Interviewer: The target is a KH domain-containing protein from Candidatus Aenigmatarchaeota archaeon.

Its sequence is: MRVFDKGMLHLISIFELVTGVAPMDCIDEPEKTYFVVDKKKMGAVLANKGKKIKTLENHIRKRVVIFSYQESVEEFLKEAISDTIKLKEAEDKSLKIFVSAHDSKKVKGDGDAIKSFLGRLYNVEDVVFRR

The starting minibinder is: DVEAYRLDDDIYLIDYYDLDAPRPEDRYRRFYIFNRDGSWRWYDENRGRYSPPYKTLSEVIEEILDLI

Computed backbone of the complex, before any changes:
């Protein structure tokens, strides 16, 4: 169960005000704010060619990244990174995520947030990105 | 000190702690936020009191943050 502090409640409030959708989770970082939204609600958030996202960024004064919550870890990662990723559970129970060179920049920028959401939403703790 | 939980799509729990408050009853507050028939409301557990209905979750959250 995710605990939200006052600052995160305020971010949830802004997100719902702008999009009409309550996010499932968020992570606030110095340069970006991340939200996770139910896949069924993503259409409402992305409507009008992402105009709501631009409005949200203006309110928050940061870049905003939105991930879609999926039924499985693999589907979540494919939506968050790329359809081309490969997953392998290592002998030590770590999850290895193999990413292409094309996707390495996204993982460099968003990887820490993705790992955190995997722990919070899917109970996956030991995550390593590989090329 | 605010600790909030999303219990369901339509239900939130907000705990507020002020350990330095002079009166013991002001050191801990608990609110529930819920949606009923398309309206958002809070329930103040300490006082046994419901809010008026609001159109948005944002309005309810911000009112609670102003109260604590």
């Amino acid at each position: 169960m995710r605990v939200f502090d006052k600052g995160m409640l305020h971010l949830i409030s802004i997100f719902e005000l702008v999009t009409g959708v309550a996010p499932m989770d968020c992570i606030d970082e110095p340069e970006k704010t991340y939200f996770v939204v139910d896949k069924k609600k993503m259409g409402a958030v992305l409507a009008n060619k992402g105009k709501k996202i631009k409005t949200l960024e203006n309110h928050i004064r940061k870049r905003v990244v939105i991930f879609s919550y999926q039924e499985s870890v693999e589907e979540f990662l494919k939506e968050a990174i790329s359809d081309t990723i490969k997953l392998k559970e290592a002998e030590d129970k770590s999850l290895k995520i193999f990413v292409s060179a094309h996707d390495s920049k996204k993982v460099k920028g968003d990887g820490d947030a993705i790992k955190s959401f995997l722990g919070r939403l899917y109970n996956v703790e030991d995550v390593v990105f590989r090329r | 000190d605010v600790e909030a939980y999303r219990l369901d799509d339509d239900i939130y729990l907000i705990d507020y702690y002020d350990l330095d408050a002079p009166r013991p009853e002001d050191r801990y507050r608990r609110f529930y936020i819920f949606n009923r028939d398309g309206s958002w409301r809070w329930y103040d557990e300490n006082r046994g009191r419901y809010s008026p209905p609001y159109k948005t979750l944002s309005e309810v959250i911000e009112e609670i943050l102003d109260l604590i």

Designer: All structures and binding effects here are computational predictions, not experimental measurements.

Interviewer: The first design mutates the binder from E to T at position 3 and L to M at position 7. Does it gain or lose affinity?

Designer: It loses predicted affinity, so the start remains the parent sequence. Both positions are in the binder's first strand, where E3 rests against the target's V3 and L7 makes no lasting contact. The variant has no reliable binding pose, and I can't separate the two mutations.

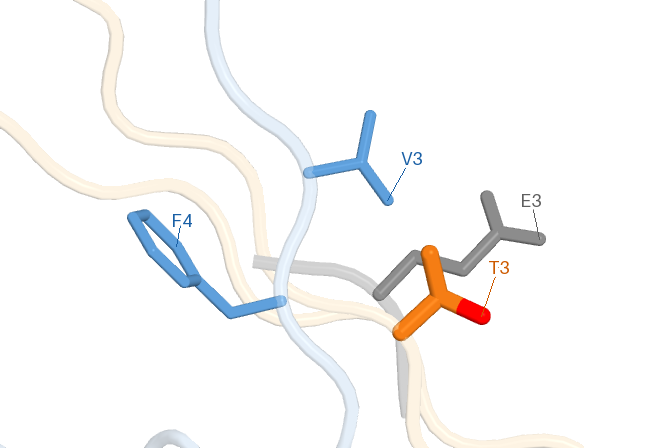
E to T at position 3 near the target's V3 and F4, with the old side chain gray, the new one orange and target residues blue. Throughout, dashed lines are the polar contacts of just the one model drawn; a bond that most other predictions lack is treated as absent in the text.

Interviewer: How would L to I at position 7, with E to A at position 62, change engagement with the target?

Designer: It weakens predicted engagement, and both are dropped. The binder's helical E62 hydrogen-bonds to the target's H10 and S13, which alanine's side chain cannot do. That may matter, but the pose is uncertain and position 7 changes too.

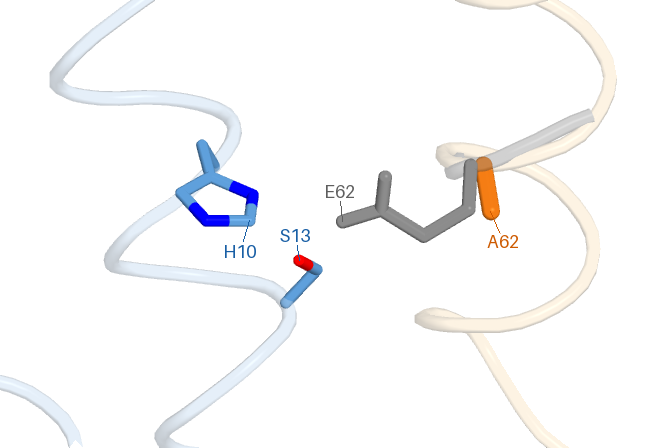
E to A at position 62, with the target's H10 and S13.

Interviewer: How does binding shift, if at all, with Y to W at position 5 and E to Y at position 62?

Designer: Predicted binding shifts downward, so the parent sequence stands. The binder's Y5 lies against the target's M1 and V3. Both replacements are bulkier and might crowd the interface, though no dependable pose emerges to show it.

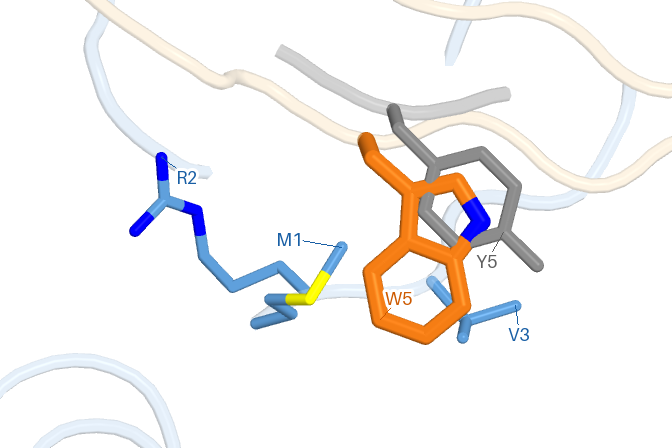
Y to W at position 5, with the target's M1, R2 and V3.

Interviewer: Does S to A at position 58, with E to L at position 62, gain or lose affinity?

Designer: It gains predicted affinity and becomes the parent sequence. The binder's A58 gives up serine's hydrogen bonds to the target's S13, but still sits against S13 and L17 and keeps its backbone bond to E16. The binder's L62 trades hydrogen bonds to the target's H10 and S13 for packing against S13.

Nearby, the binder's L65 picks up the target's H10, while L57 stops packing against E16 and I61 against S13. I infer that this target helix suits nonpolar partners, perhaps because polar groups pay to shed water. The credit belongs to the pair.

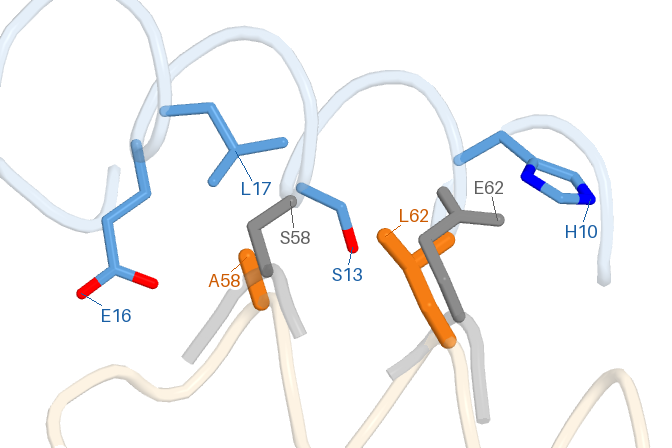
S to A at position 58 and E to L at position 62, with the target's H10, S13, E16 and L17.

Interviewer: What do E to D at position 3 and L to Y at position 62 do to engagement?

Designer: They weaken it sharply in the prediction, and neither is kept. The binder's E3 only grazes the target's V3 and F4, whereas L62 rests on S13. Tyrosine may fit that spot poorly, but with no clear pose, aspartate could share the blame.

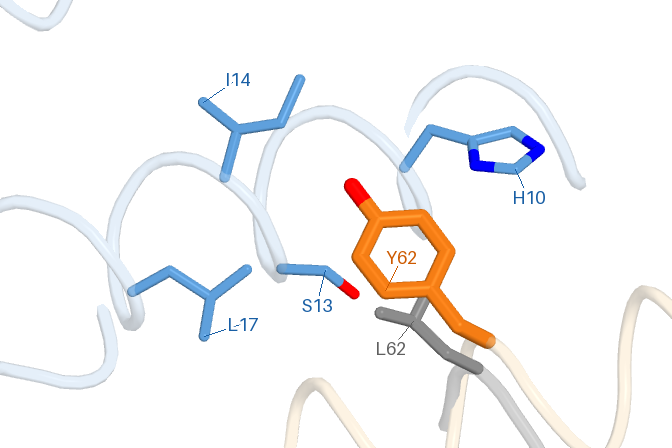
L to Y at position 62, with the target's H10, S13, I14 and L17.

Interviewer: Does binding shift with V to T at position 2 and R to L at position 6?

Designer: Predicted binding hardly shifts, so the parent sequence stays. The binder's V2 leans on the target's K6, while T2 only brushes F4 through K6, and L9. The binder's R6 touches the target's M24 but puts its positive charge near R2. Leucine removes that repulsion, loses M24, and meets R2 through packing and a backbone hydrogen bond. The binder's T56 also settles against the target's E16. Gains and losses may cancel.

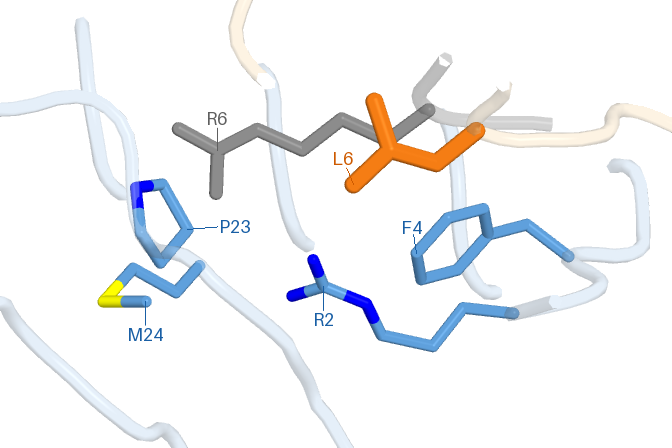
R to L at position 6, with the target's R2, F4, P23 and M24.

Interviewer: And affinity with V to T at position 2 and R to Q at position 6?

Designer: Predicted affinity is about unchanged, and neither mutation is carried forward. This time the binder's T2 keeps its contact with the target's K6. The uncharged Q6 hydrogen-bonds to the target's R2, and their backbones pair. The binder's T56 and A58 also pack against the target's E16. The chemistry looks favorable, so the contacts don't explain the flat result.

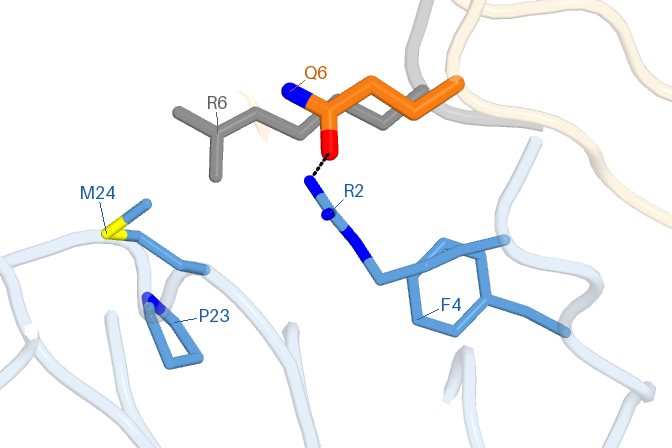
R to Q at position 6, with the target's R2, F4, P23 and M24.

Interviewer: How would Y to K at position 5 change engagement?

Designer: It weakens predicted engagement and is discarded, with no convincing pose. Flexible, charged lysine is probably a poor substitute for a ring lying against the target's hydrophobic M1 and V3. The earlier tryptophan design also fell behind, though with a second mutation, so any ring may not do.

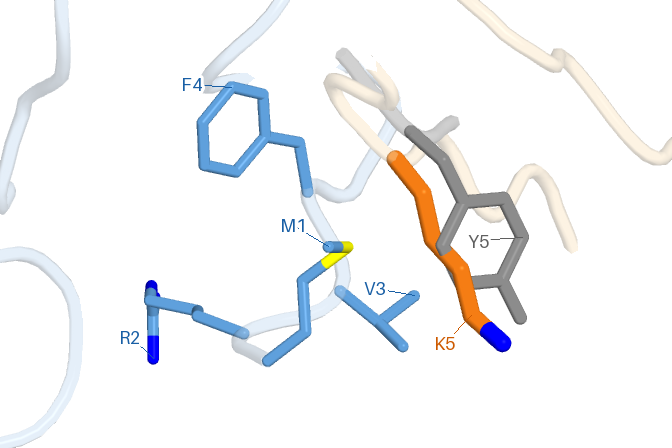
Y to K at position 5, with the target's M1, R2, V3 and F4.

Interviewer: How does binding shift, if at all, with L to A at position 57?

Designer: Predicted binding shifts steeply downward, so leucine stays. The binder's L57, early in the helix, hydrogen-bonds to the target's E16 through its backbone. Alanine could do that too, yet the pose becomes unreliable. The contacts don't explain this, though leucine's side chain may help hold the helix in place.

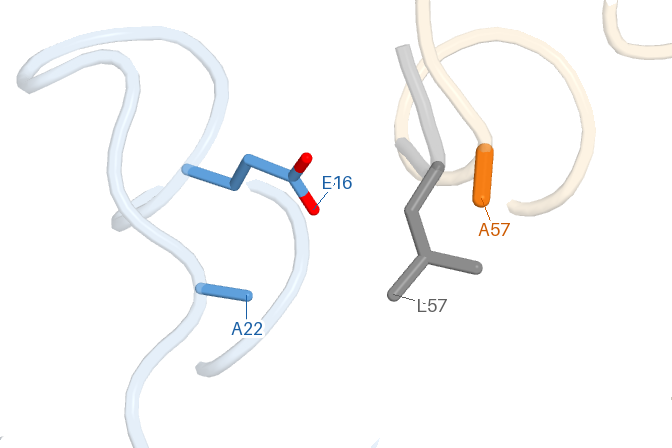
L to A at position 57, with the target's E16 and A22.

Interviewer: Does L to T at position 62 gain or lose affinity?

Designer: It loses a great deal of predicted affinity and is set aside. Threonine is shorter, more polar and less suited to a helix, so it probably cannot replace leucine against the target's S13. No trustworthy pose shows the details, but this single mutation confirms that position 62 matters in the predictions.

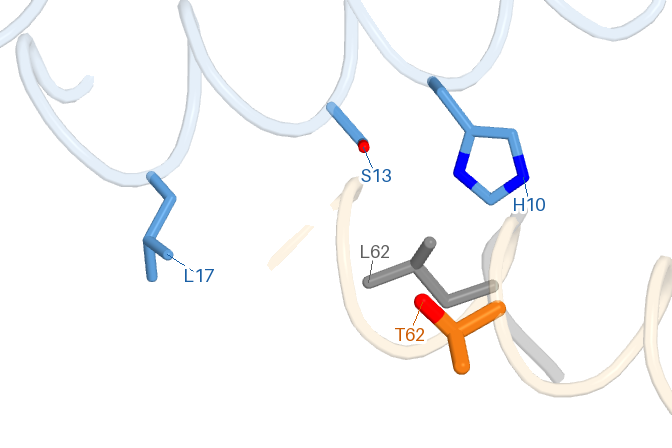
L to T at position 62, with the target's H10, S13 and L17.

Interviewer: How would S to L at position 39 change engagement?

Designer: It leaves predicted engagement essentially unchanged, and serine is retained. This position is in the binder's fourth strand, where neither residue makes steady contact with the target. The extra hydrophobic surface apparently has no partner.

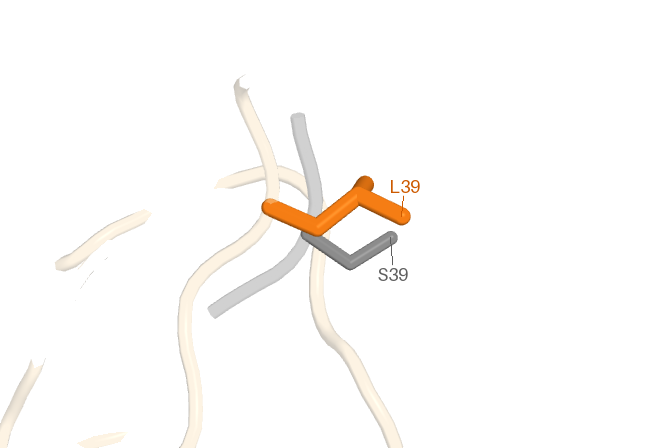
S to L at position 39, with no target residue close enough to draw.

Interviewer: Does binding shift with T to L at position 56?

Designer: Predicted binding shifts strongly upward, and this becomes the parent sequence. In the loop just before the binder's helix, T56 only skims the target's E16. Leucine packs against it, and the binder's A58 now does too. Glutamate has a hydrocarbon stretch below its charged tip, and the longer leucine plausibly covers that while the binder's backbone holds the tip.

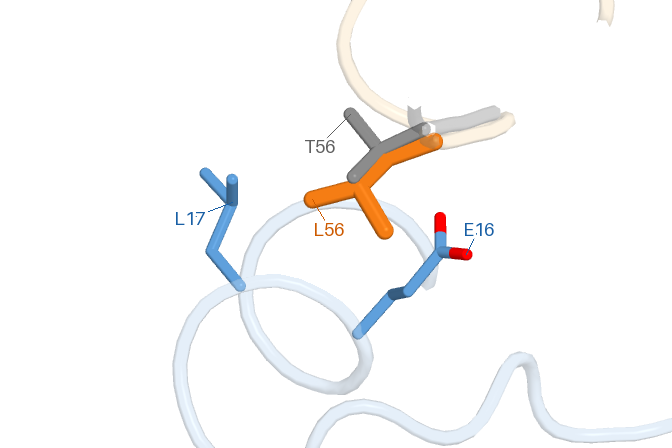
T to L at position 56, with the target's E16 and L17.

Interviewer: Does R to L at position 6, with L to Q at position 62, gain or lose affinity?

Designer: Predicted affinity falls heavily, no firm pose remains, and both are rejected. The design removes the binder's charge near the target's R2, but also puts a polar amide where leucine meets the target's S13. I suspect position 62, since an earlier design tolerated L6, although this pair can't settle it.

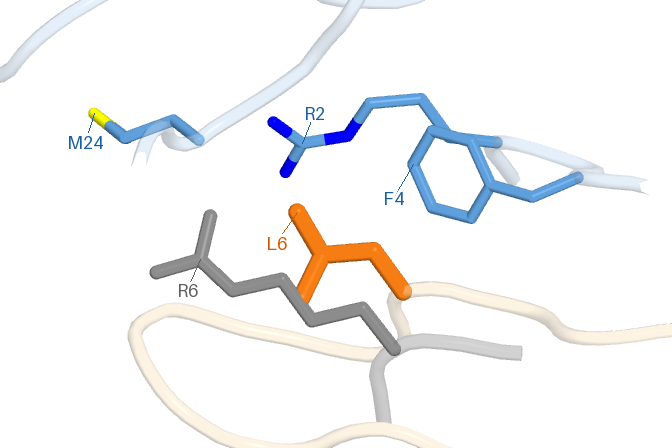
R to L at position 6, with the target's R2, F4 and M24.

Interviewer: How would E to I at position 3 change engagement?

Designer: It strengthens predicted engagement and joins the parent sequence. Like glutamate, isoleucine makes only glancing contact with the target's V3 and F4. The new contacts come from the binder's R6, which pairs backbones with the target's R2 and hydrogen-bonds to the backbone of M24.

Isoleucine favors strands, so it may steady this one. Threonine does too, yet its design fell behind, so either hydrophobicity also counts or the accompanying mutation was responsible.

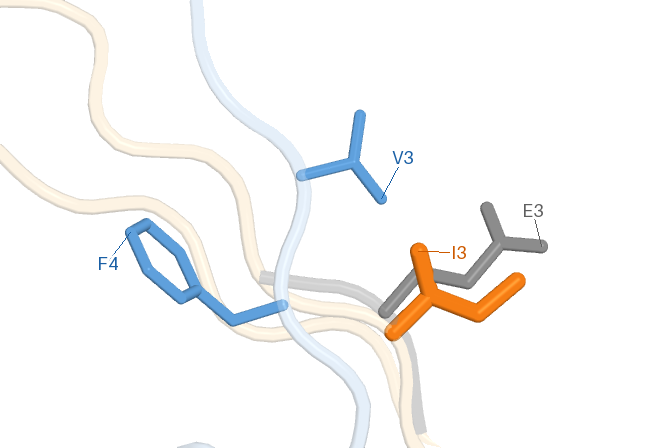
E to I at position 3, with the target's V3 and F4.

Interviewer: How does binding shift, if at all, with L to Y at position 57 and I to Y at position 61?

Designer: Predicted binding drops a long way, and the parent sequence is unchanged. The binder's L57 backbone holds the target's E16, and I61 sits against L9. The large rings may not fit between the helices, but the variant's own pose is doubtful and neither mutation is isolated.

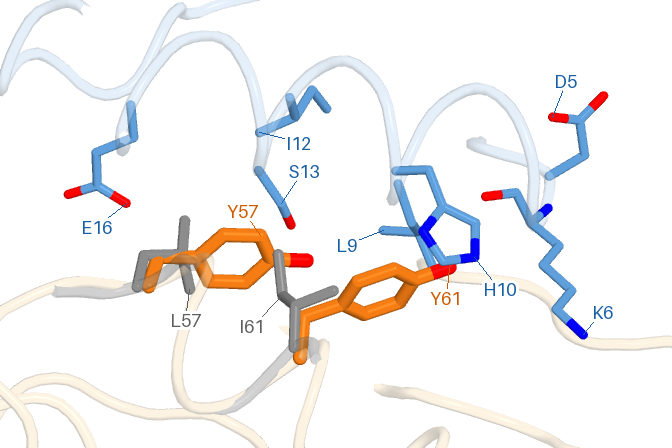
L to Y at position 57 and I to Y at position 61, laid onto the parent sequence's pose, with target residues including L9, I12, S13 and E16.

Interviewer: Does R to Q at position 6, with Y to L at position 12, gain or lose affinity?

Designer: It gains predicted affinity and becomes the parent sequence. The binder's Q6 keeps the backbone pairing with the target's R2 and packs against it without charge repulsion, though arginine's contacts with F4 and M24 go. In the binder's second strand, L12 reaches the target's F4, where tyrosine had no stable contact. The binder's L7 loses touch with the target's M1.

Charge relief and hydrophobic packing could both help. Q6 brought no net gain in an earlier combination, so I can't credit it alone.

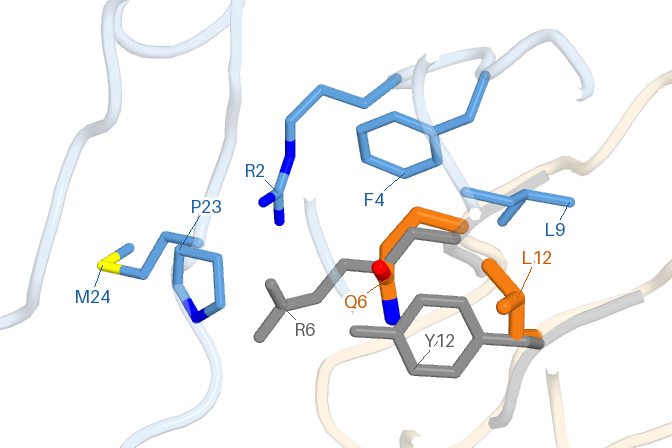
R to Q at position 6 and Y to L at position 12, with the target's R2, F4, L9, P23 and M24.

Interviewer: How would W to Y at position 40 change engagement?

Designer: It leaves predicted engagement about the same, so tryptophan stays. Neither ring, in the binder's fourth strand, holds a contact with the target, which probably explains the tolerance.

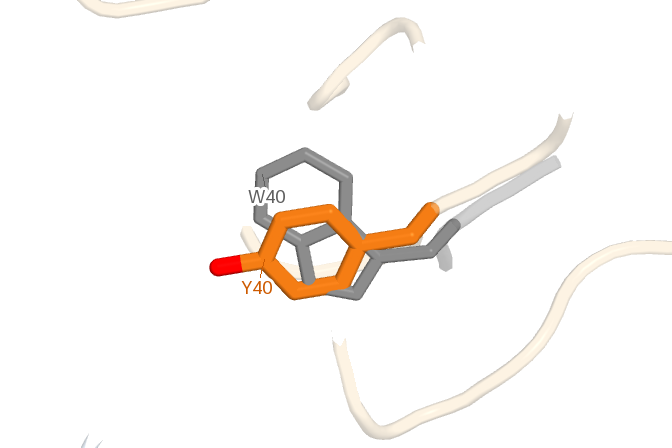
W to Y at position 40, with no target residue close enough to draw.

Interviewer: Does binding shift with D to N at position 10?

Designer: There is no appreciable predicted shift, and aspartate is kept. This binder loop position has no consistent target contact either way, so its charge seems to matter little.

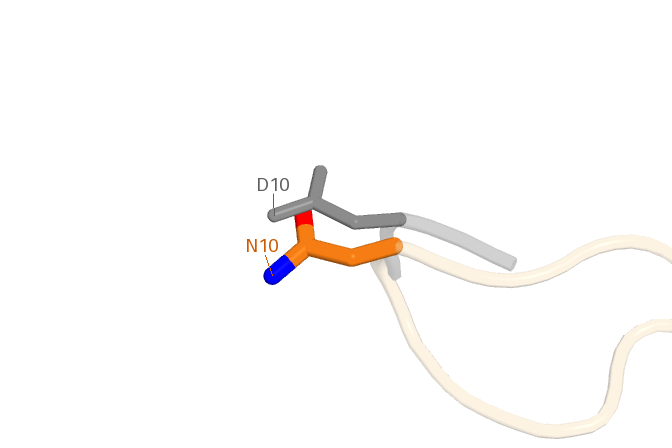
D to N at position 10, with no target residue close enough to draw.

Interviewer: Which design is best overall?

Designer: The current parent sequence, which is predicted to bind far better than the start and has a confidently modelled interface. It carries E to I at position 3, R to Q at 6, Y to L at 12, T to L at 56, S to A at 58 and E to L at 62.

Its sequence is: DVIAYQLDDDILLIDYYDLDAPRPEDRYRRFYIFNRDGSWRWYDENRGRYSPPYKLLAEVILEILDLI

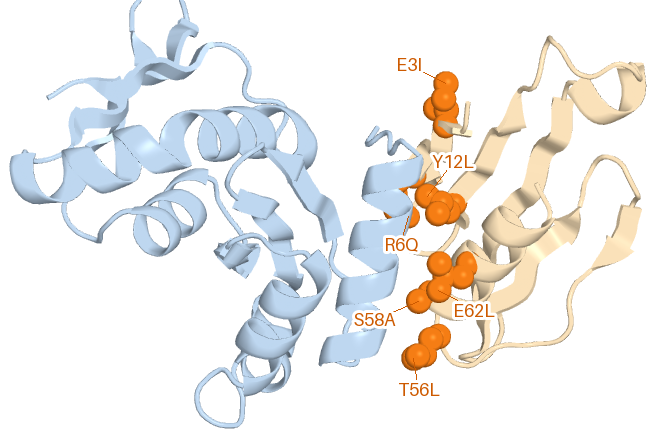
The whole final complex, with the target pale blue, the binder pale orange and the side chains that differ from the start as orange spheres.

Interviewer: What does this target want from a binder?

Designer: The predictions favor a strand paired with the target's N-terminal stretch, beside a largely nonpolar helix face. In the strand, the binder's A4 and Q6 pair backbones with the target's F4 and R2. Small A4 also touches the target's L9, V2 meets K6, and the Y5 ring covers M1 and V3. Isoleucine is favored at binder position 3, and uncharged Q6 together with L12, which reaches the target's F4.

At the helix, they favor leucine at binder position 56 against the target's E16, with the backbones of L57 and A58 bonding to that glutamate. Small A58 and aliphatic L62 cover the target's S13, while I61 meets L9, and L65 meets L9 and H10.

They disfavor lysine at binder position 5, alanine at 57, threonine at 62, and tyrosines at 57 and 61 together. Designs with alanine, glutamine or tyrosine at 62 also fare worse, though each carries another mutation. The changes at 10, 39 and 40, which lack steady target contact, offer no predicted benefit.